Barrier-to-autointegration factor from Drosophila melanogaster sets a binder a problem of mixed chemistry. At the site considered here, helices display aliphatic and aromatic side chains, while lysines, glutamates and the backbone groups of loops lie close by. A partner must cover the nonpolar surface and still accommodate these polar neighbours.

The target sequence is: MSGTSQKHRNFVAEPMGNKSVTELAGIGETLGGRLKDAGFDMAYTVLGQYLVLKKDEELFKDWMKEVCHASSKQASDCYNCLNDWCEEFL

The starting design, a helical minibinder of 63 residues, is: MTREEVYEEATFGLAEYLAFSRKGEGRESIAAAIEEVAEEYGDDVEELFREHYDRMLEVVLNR

Predicted starting complex, target first:
């Protein structure tokens, strides 16, 4: 059974605009704080990294683990959230 | 700046522009975004942009 969280569905329902990084699926207060400390305070800055990595799932998830100590699940949720957003809006 | 640093900076600028994209606006919206990013980063980015335009467009559109 495949499912997405409400956070995921909320994020992909509209342009990301100036949303905080913490609005991405998989990213709560703890990971969001680490991302902000690393210079990624807006959701679109994480989109930028995703594009720099050419949408490569493995590279993006490895970056998440390195930059903010995301779990495999958290990194996967974030990747899928960005991927689905891009399919809807780009 | 190195060529890779210019590419990365331009890509982050592009992401900011795309964050406000309306659903389904396609290639025309992305092309306009790339041009606006090139203007923001000056002559060095413009030259590299011309060399990398198709690559940037392909990354954004191809998933």
């Amino acid at each position: 059974m495949s499912g997405t969280s409400q956070k995921h569905r909320n994020f992909v329902a509209e342009p990301m605009g100036n949303k905080s990084v913490t609005e991405l699926a998989g990213i709560g207060e703890t990971l969001g704080g680490r991302l902000k400390d690393a210079g990624f305070d807006m959701a679109y800055t994480v989109l930028g990294q995703y594009l720099v990595l050419k949408k490569d799932e493995e590279l993006f998830k490895d970056w998440m683990k390195e930059v903010c100590h995301a779990s495999s699940k958290q990194a996967s949720d974030c990747y899928n959230c960005l991927n689905d957003w891009c399919e809807e809006f780009l | 700046m190195t060529r890779e640093e210019v590419y990365e900076e331009a890509t982050f600028g592009l992401a900011e522009y795309l964050a406000f994209s309306r659903k389904g606006e396609g290639r025309e919206s992305i092309a306009a975004a790339i041009e606006e990013v090139a203007e923001e980063y000056g002559d060095d980015v413009e030259e590299l942009f011309r060399e990398h335009y198709d690559r940037m467009l392909e990354v954004v559109l191809n998933r």

All structures and binding effects described here are computed rather than measured. Each trial is made on the template, meaning the best design so far, and is compared with it.

The E16R variant is predicted to engage the target more strongly than the starting design. In the binder's first helix, glutamate and arginine both rest against target Tyr44. A guanidinium group may suit the aromatic ring better than a carboxylate does, although the unchanged contact cannot establish this. E16R enters the template.

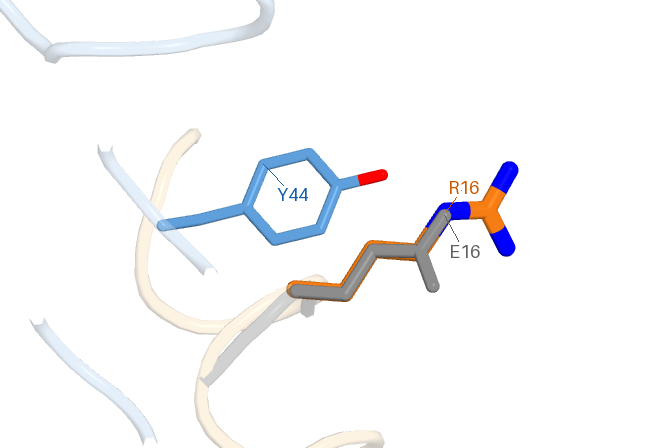
E16R beside target Tyr44, with the old side chain in gray, the new one in orange and the target in blue. Each close-up shows one of several predicted models, with close polar atoms joined by dashes; the text counts only contacts that most of the models share.

For R16W, the prediction is weaker binding. Tryptophan still lies against target Tyr44, so a large aromatic group seems a poorer partner there than arginine. Elsewhere, binder Tyr7 gains a hydrogen bond to the backbone of target Leu51, and binder Asn62 loses its backbone bond to target Lys55. Arg16 stays in the template.

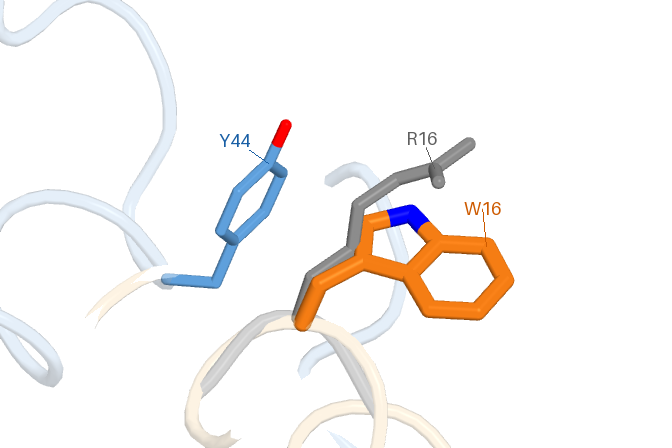
R16W beside target Tyr44.

Should the binder carry R22H+R55A, its affinity is expected to fall steeply. In the template, binder Arg22 grazes target Phe89 from a loop, and binder Arg55 in the third helix sits near the like charge of target Lys54. Removing that repulsion might seem helpful, yet the variant cannot be placed reliably on the target. The old contacts do not explain the loss, and neither swap can be blamed alone.

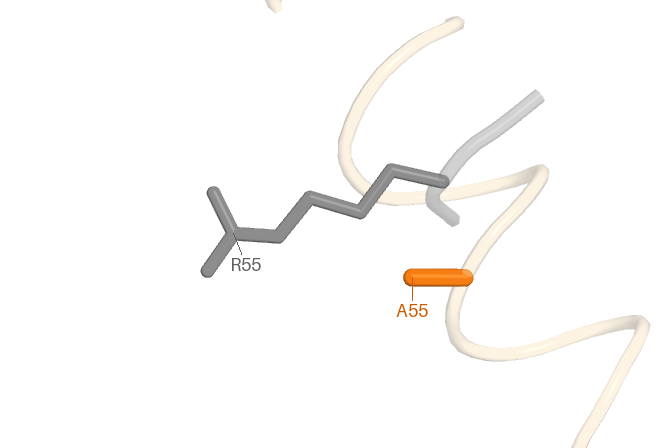
R55A, with the old binder laid onto the new pose and no target residue near enough to draw.

Predicted binding strength for F20Q is far lower than for the template. Binder Phe20, in the first helix, covers target Gly17, whereas the glutamine variant has no dependable bound arrangement. Glycine leaves backbone open to a flat ring, but whether losing the ring or introducing the amide does the harm is unclear.

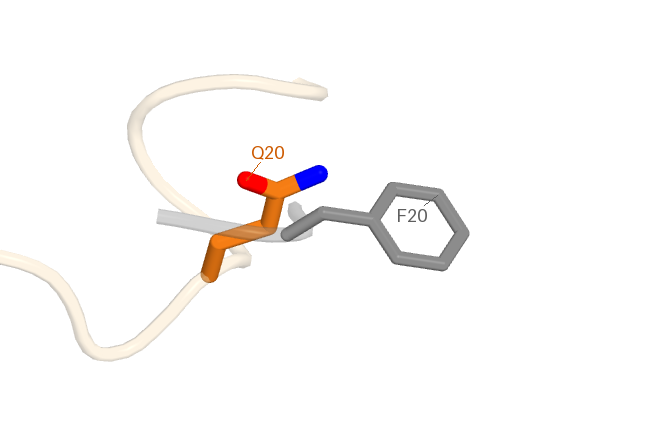
F20Q, with the old binder superposed on the new pose and no target residue in drawing range.

Predicted affinity for A31L stays about the same. Neither side chain at this position in the binder's second helix keeps in touch with the target. Contacts shift elsewhere, including a new one between binder Ser21 and target Phe89, without net benefit, and the template stands.

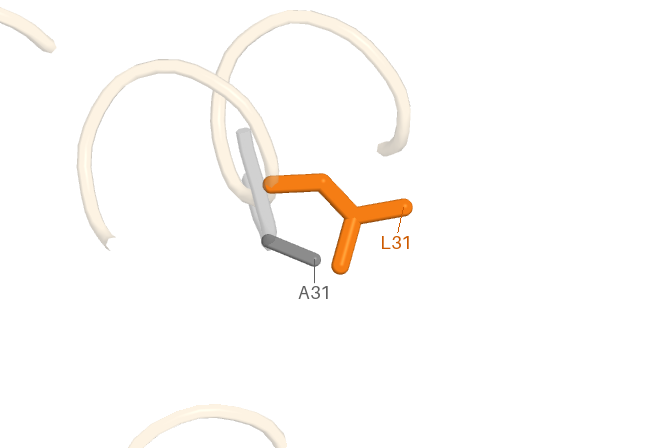
A31L, with no target residue close enough to show.

In models of the complex, N62W binds less favorably than the template. Asn62, in the binder's terminal loop, hydrogen-bonds through its backbone to target Lys55. Tryptophan instead meets target Glu14 and Pro15, with the binder docked differently. The new contacts apparently do not repay the loss of the former arrangement.

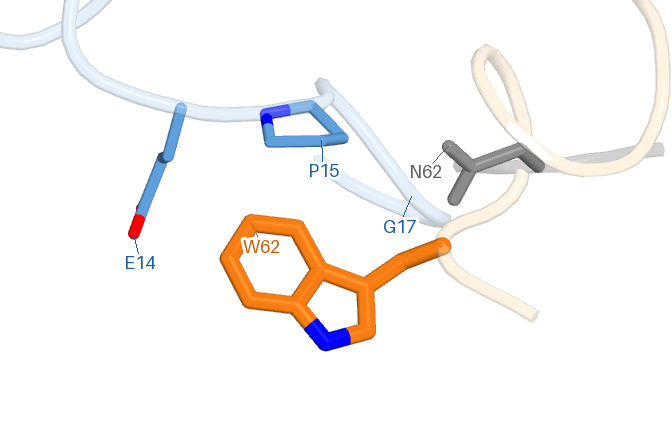
N62W with target Glu14, Pro15 and Gly17, the old binder laid onto the new pose.

The F12I variant is predicted to hold the target about as strongly as the template does. Binder Phe12, in the first helix, spans target Phe40, Thr45, Gly48 and Gln49, while isoleucine reaches only Gly48. The ring's broad footprint may be worth less than it looks, though a new salt bridge from binder Arg63 to target Glu87 could compensate.

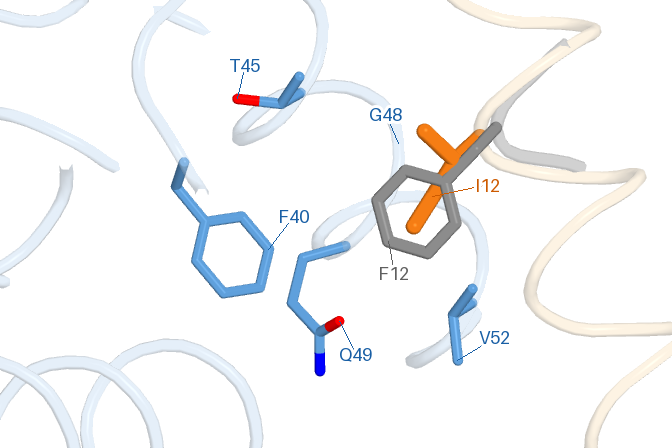
F12I among target Phe40, Thr45, Gly48, Gln49 and Val52.

For F12H, the computed verdict is no real difference. Histidine keeps the contacts with target Gly48 and Gln49 and hydrogen-bonds to the latter, while binder Tyr7 gains bonds to the target backbone. Polar interactions plausibly stand in for the lost packing. The template retains phenylalanine.

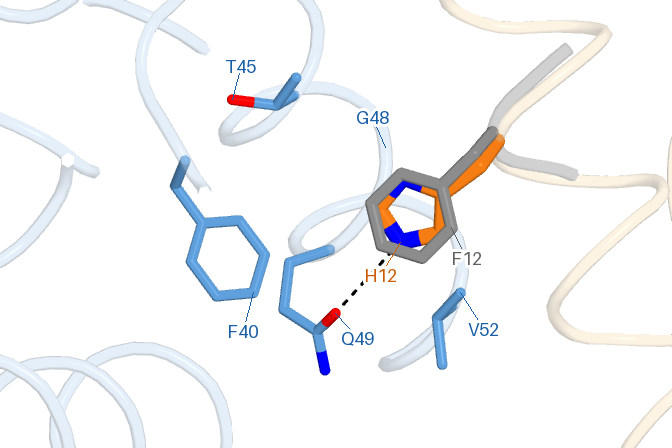
F12H among target Phe40, Thr45, Gly48, Gln49 and Val52.

Should the binder carry K23P, its affinity is expected to hold steady. Lys23, in a binder loop, touches target Glu88 and Phe89 and forms a salt bridge with the glutamate. Proline keeps only the contact with target Phe89. Either the ion pair contributes little, as is common in water, or gains such as a bridge from binder Arg63 to target Glu87 offset it. The swap is not kept.

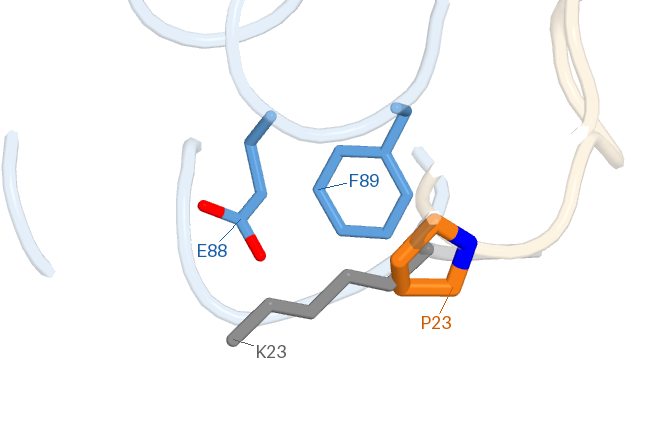
K23P beside target Glu88 and Phe89.

Modelled binding strength for G26V+F49Y is far higher than for the template. In the binder's second helix, Gly26 scarcely reaches target Leu90, whereas valine settles against it. Binder position 49, in the third helix, makes no lasting target contact with either ring. Binder Phe20 also spreads onto target Asn18 and Tyr44, although the salt bridge to target Glu88 and a backbone bond from binder Ala19 to target Met16 disappear. Added nonpolar packing is an attractive explanation, but neither swap is tested alone. Both enter the template.

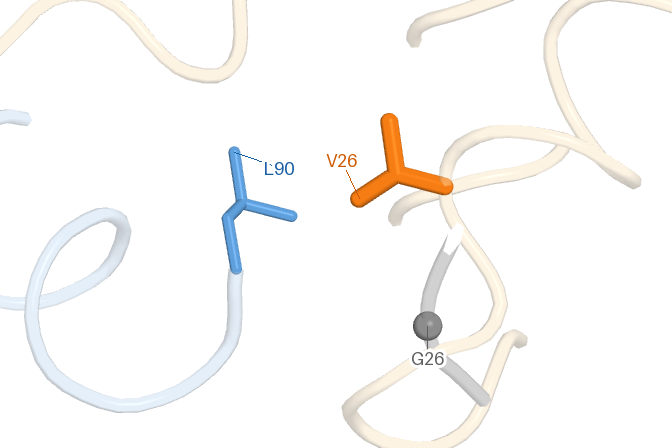
G26V beside target Leu90, with the old binder laid onto the new pose.

Predicted affinity for F20S is essentially unchanged. Serine gives up the ring's contacts with target Asn18 and Tyr44 and only brushes Gly17, while binder Ala19 regains its backbone bond to target Met16. The ring is thus dispensable in this template, though it is retained. The contrast with glutamine may reflect serine's smaller size or the support of the two newly adopted swaps.

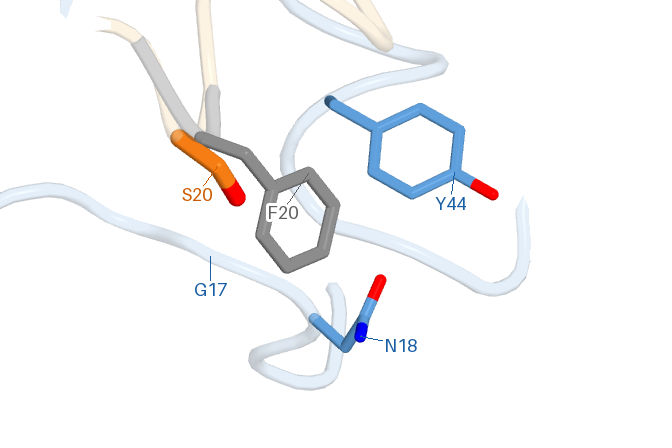
F20S beside target Gly17, Asn18 and Tyr44.

In the modelled complex, L18G+V59F binds much less favorably than the template. Leu18 in the binder's first helix leans on target Leu90, which glycine hardly reaches. Val59 in the third helix contacts target Leu51 and Lys54 and makes a backbone hydrogen bond to Lys55. Phenylalanine lies against both lysines but loses that bond and the leucine contact. Lost packing, the missing bond and glycine's tendency to loosen helices could all contribute.

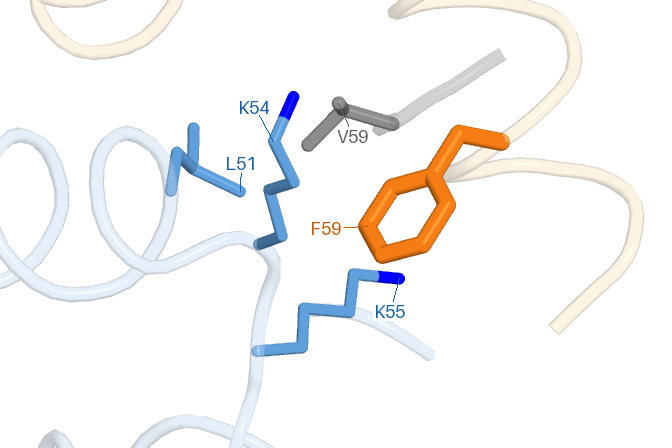
V59F beside target Leu51, Lys54 and Lys55.

The D43L variant is predicted to engage the target slightly more strongly than the template. Neither aspartate nor leucine in this binder loop has a persistent target partner, so the contacts leave the small gain unexplained. D43L is carried forward.

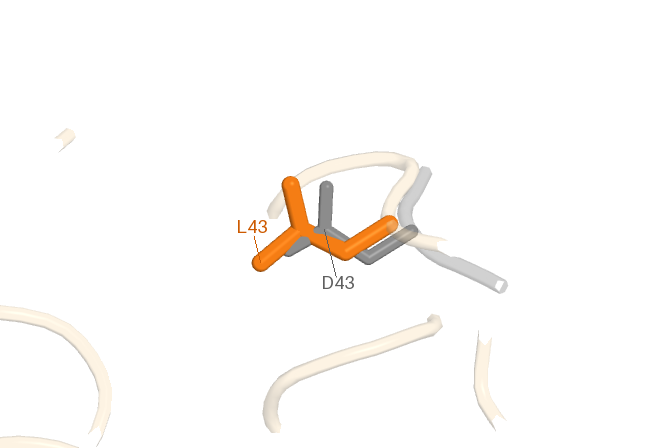
D43L, with no target residue near enough to draw.

For F12H on this newer template, the prediction is no appreciable change. Histidine gives up target Phe40 and Val52, stays against Gly48 and Gln49, and again hydrogen-bonds to the glutamine. The same trade of packing for a polar bond appears to balance in both backgrounds, and the swap is not adopted.

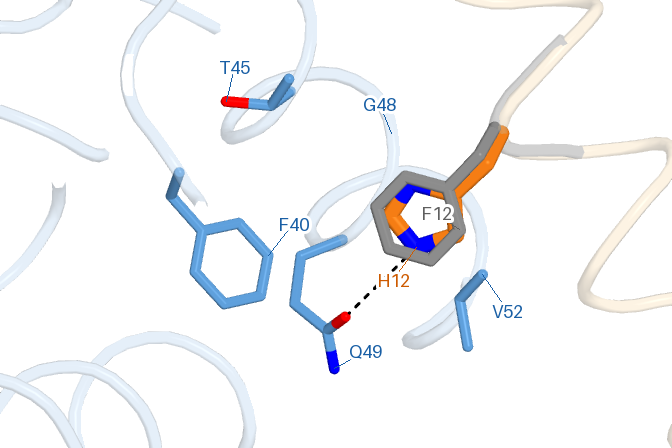
F12H with target Phe40, Thr45, Gly48, Gln49 and Val52.

Should the binder carry L18W+V59E, its affinity is expected to remain level. Where leucine meets only target Leu90, tryptophan also reaches Leu51, Trp85, Cys86 and Phe89, and hydrogen-bonds to the backbone of the last. Binder Glu59 keeps the contact with target Lys54 and the backbone bond to Lys55 but leaves Leu51, and binder Val60 loses target Leu90. Gains and losses may cancel, and the template is unchanged.

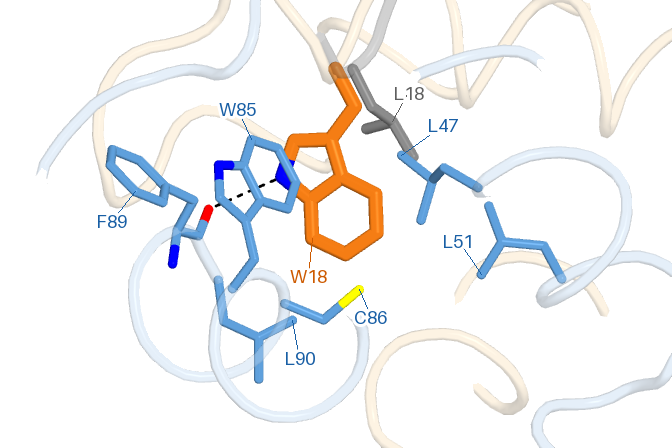
L18W among target Leu47, Leu51, Trp85, Cys86, Phe89 and Leu90.

Computed binding strength for T11L+R63E seems level with the template. Leucine in the binder's first helix covers target Leu51 and Val52, just as threonine does. The binder's terminal Arg63 only skims target Lys55 and Glu87, and glutamate finds no stable partner. Little changes at either site, which may explain the tie, and neither swap is kept.

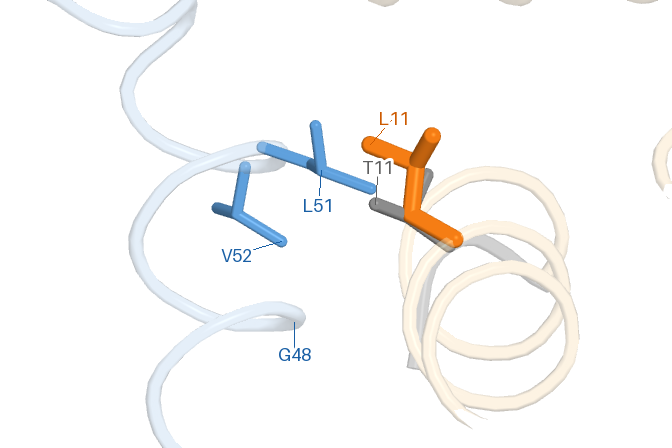
T11L beside target Gly48, Leu51 and Val52.

Predicted affinity for R16E+E36Y stays about the same. Glutamate, like arginine, rests on target Tyr44, and position 36 in the binder's second helix has no sustained target contact before or after. Arginine's earlier advantage may depend on the background, or the new tyrosine may compensate indirectly. The paired swaps cannot distinguish these readings.

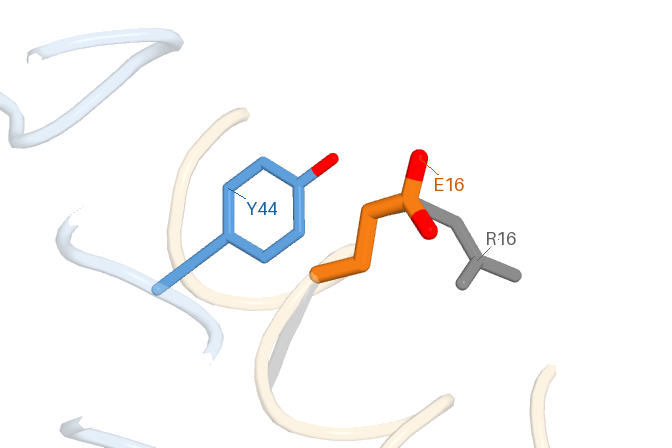
R16E beside target Tyr44.

The best design overall carries E16R+G26V+D43L+F49Y. It is predicted to bind far better than the start, with a confidently modelled interface.

Its sequence is: MTREEVYEEATFGLARYLAFSRKGEVRESIAAAIEEVAEEYGLDVEELYREHYDRMLEVVLNR

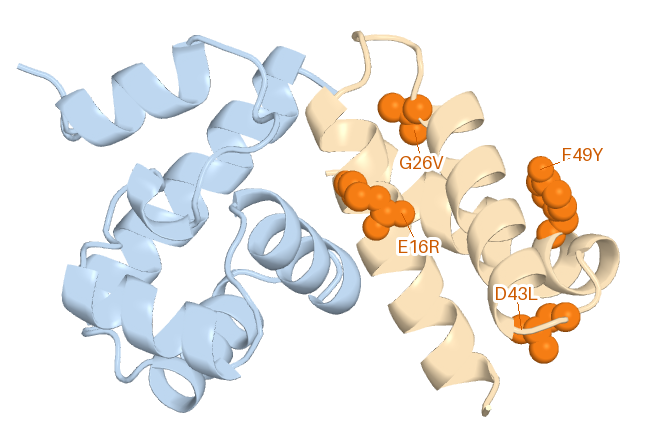
The whole final complex, with the target in pale blue, the binder in pale orange and side chains that differ from the start as orange spheres.

The predictions favor a binder whose first helix covers the target's nonpolar surface. Binder Glu8, Thr11, Phe12 and Ala15 lie along the target helix from Leu47 to Val52, and binder Ala19 pairs its backbone with target Gly17. Binder position 12 accepts phenylalanine, isoleucine or histidine. At binder position 16, facing target Tyr44, single swaps favor arginine over glutamate and tryptophan. Binder position 20 takes phenylalanine or, in a later template, serine.

Around target Leu90, the favored design gathers nonpolar side chains at binder positions 18, 26 and 60, with the gain from Val26 seen only alongside Tyr49. The binder's third helix adds backbone hydrogen bonds from positions 59 and 60 to target Lys55, whereas the salt bridge to target Glu88 appears expendable. In the binder, the predictions argue against tryptophan at 16 or 62, glutamine at 20, glycine at 18 together with phenylalanine at 59, and the joint replacement of Arg22 and Arg55 by histidine and alanine.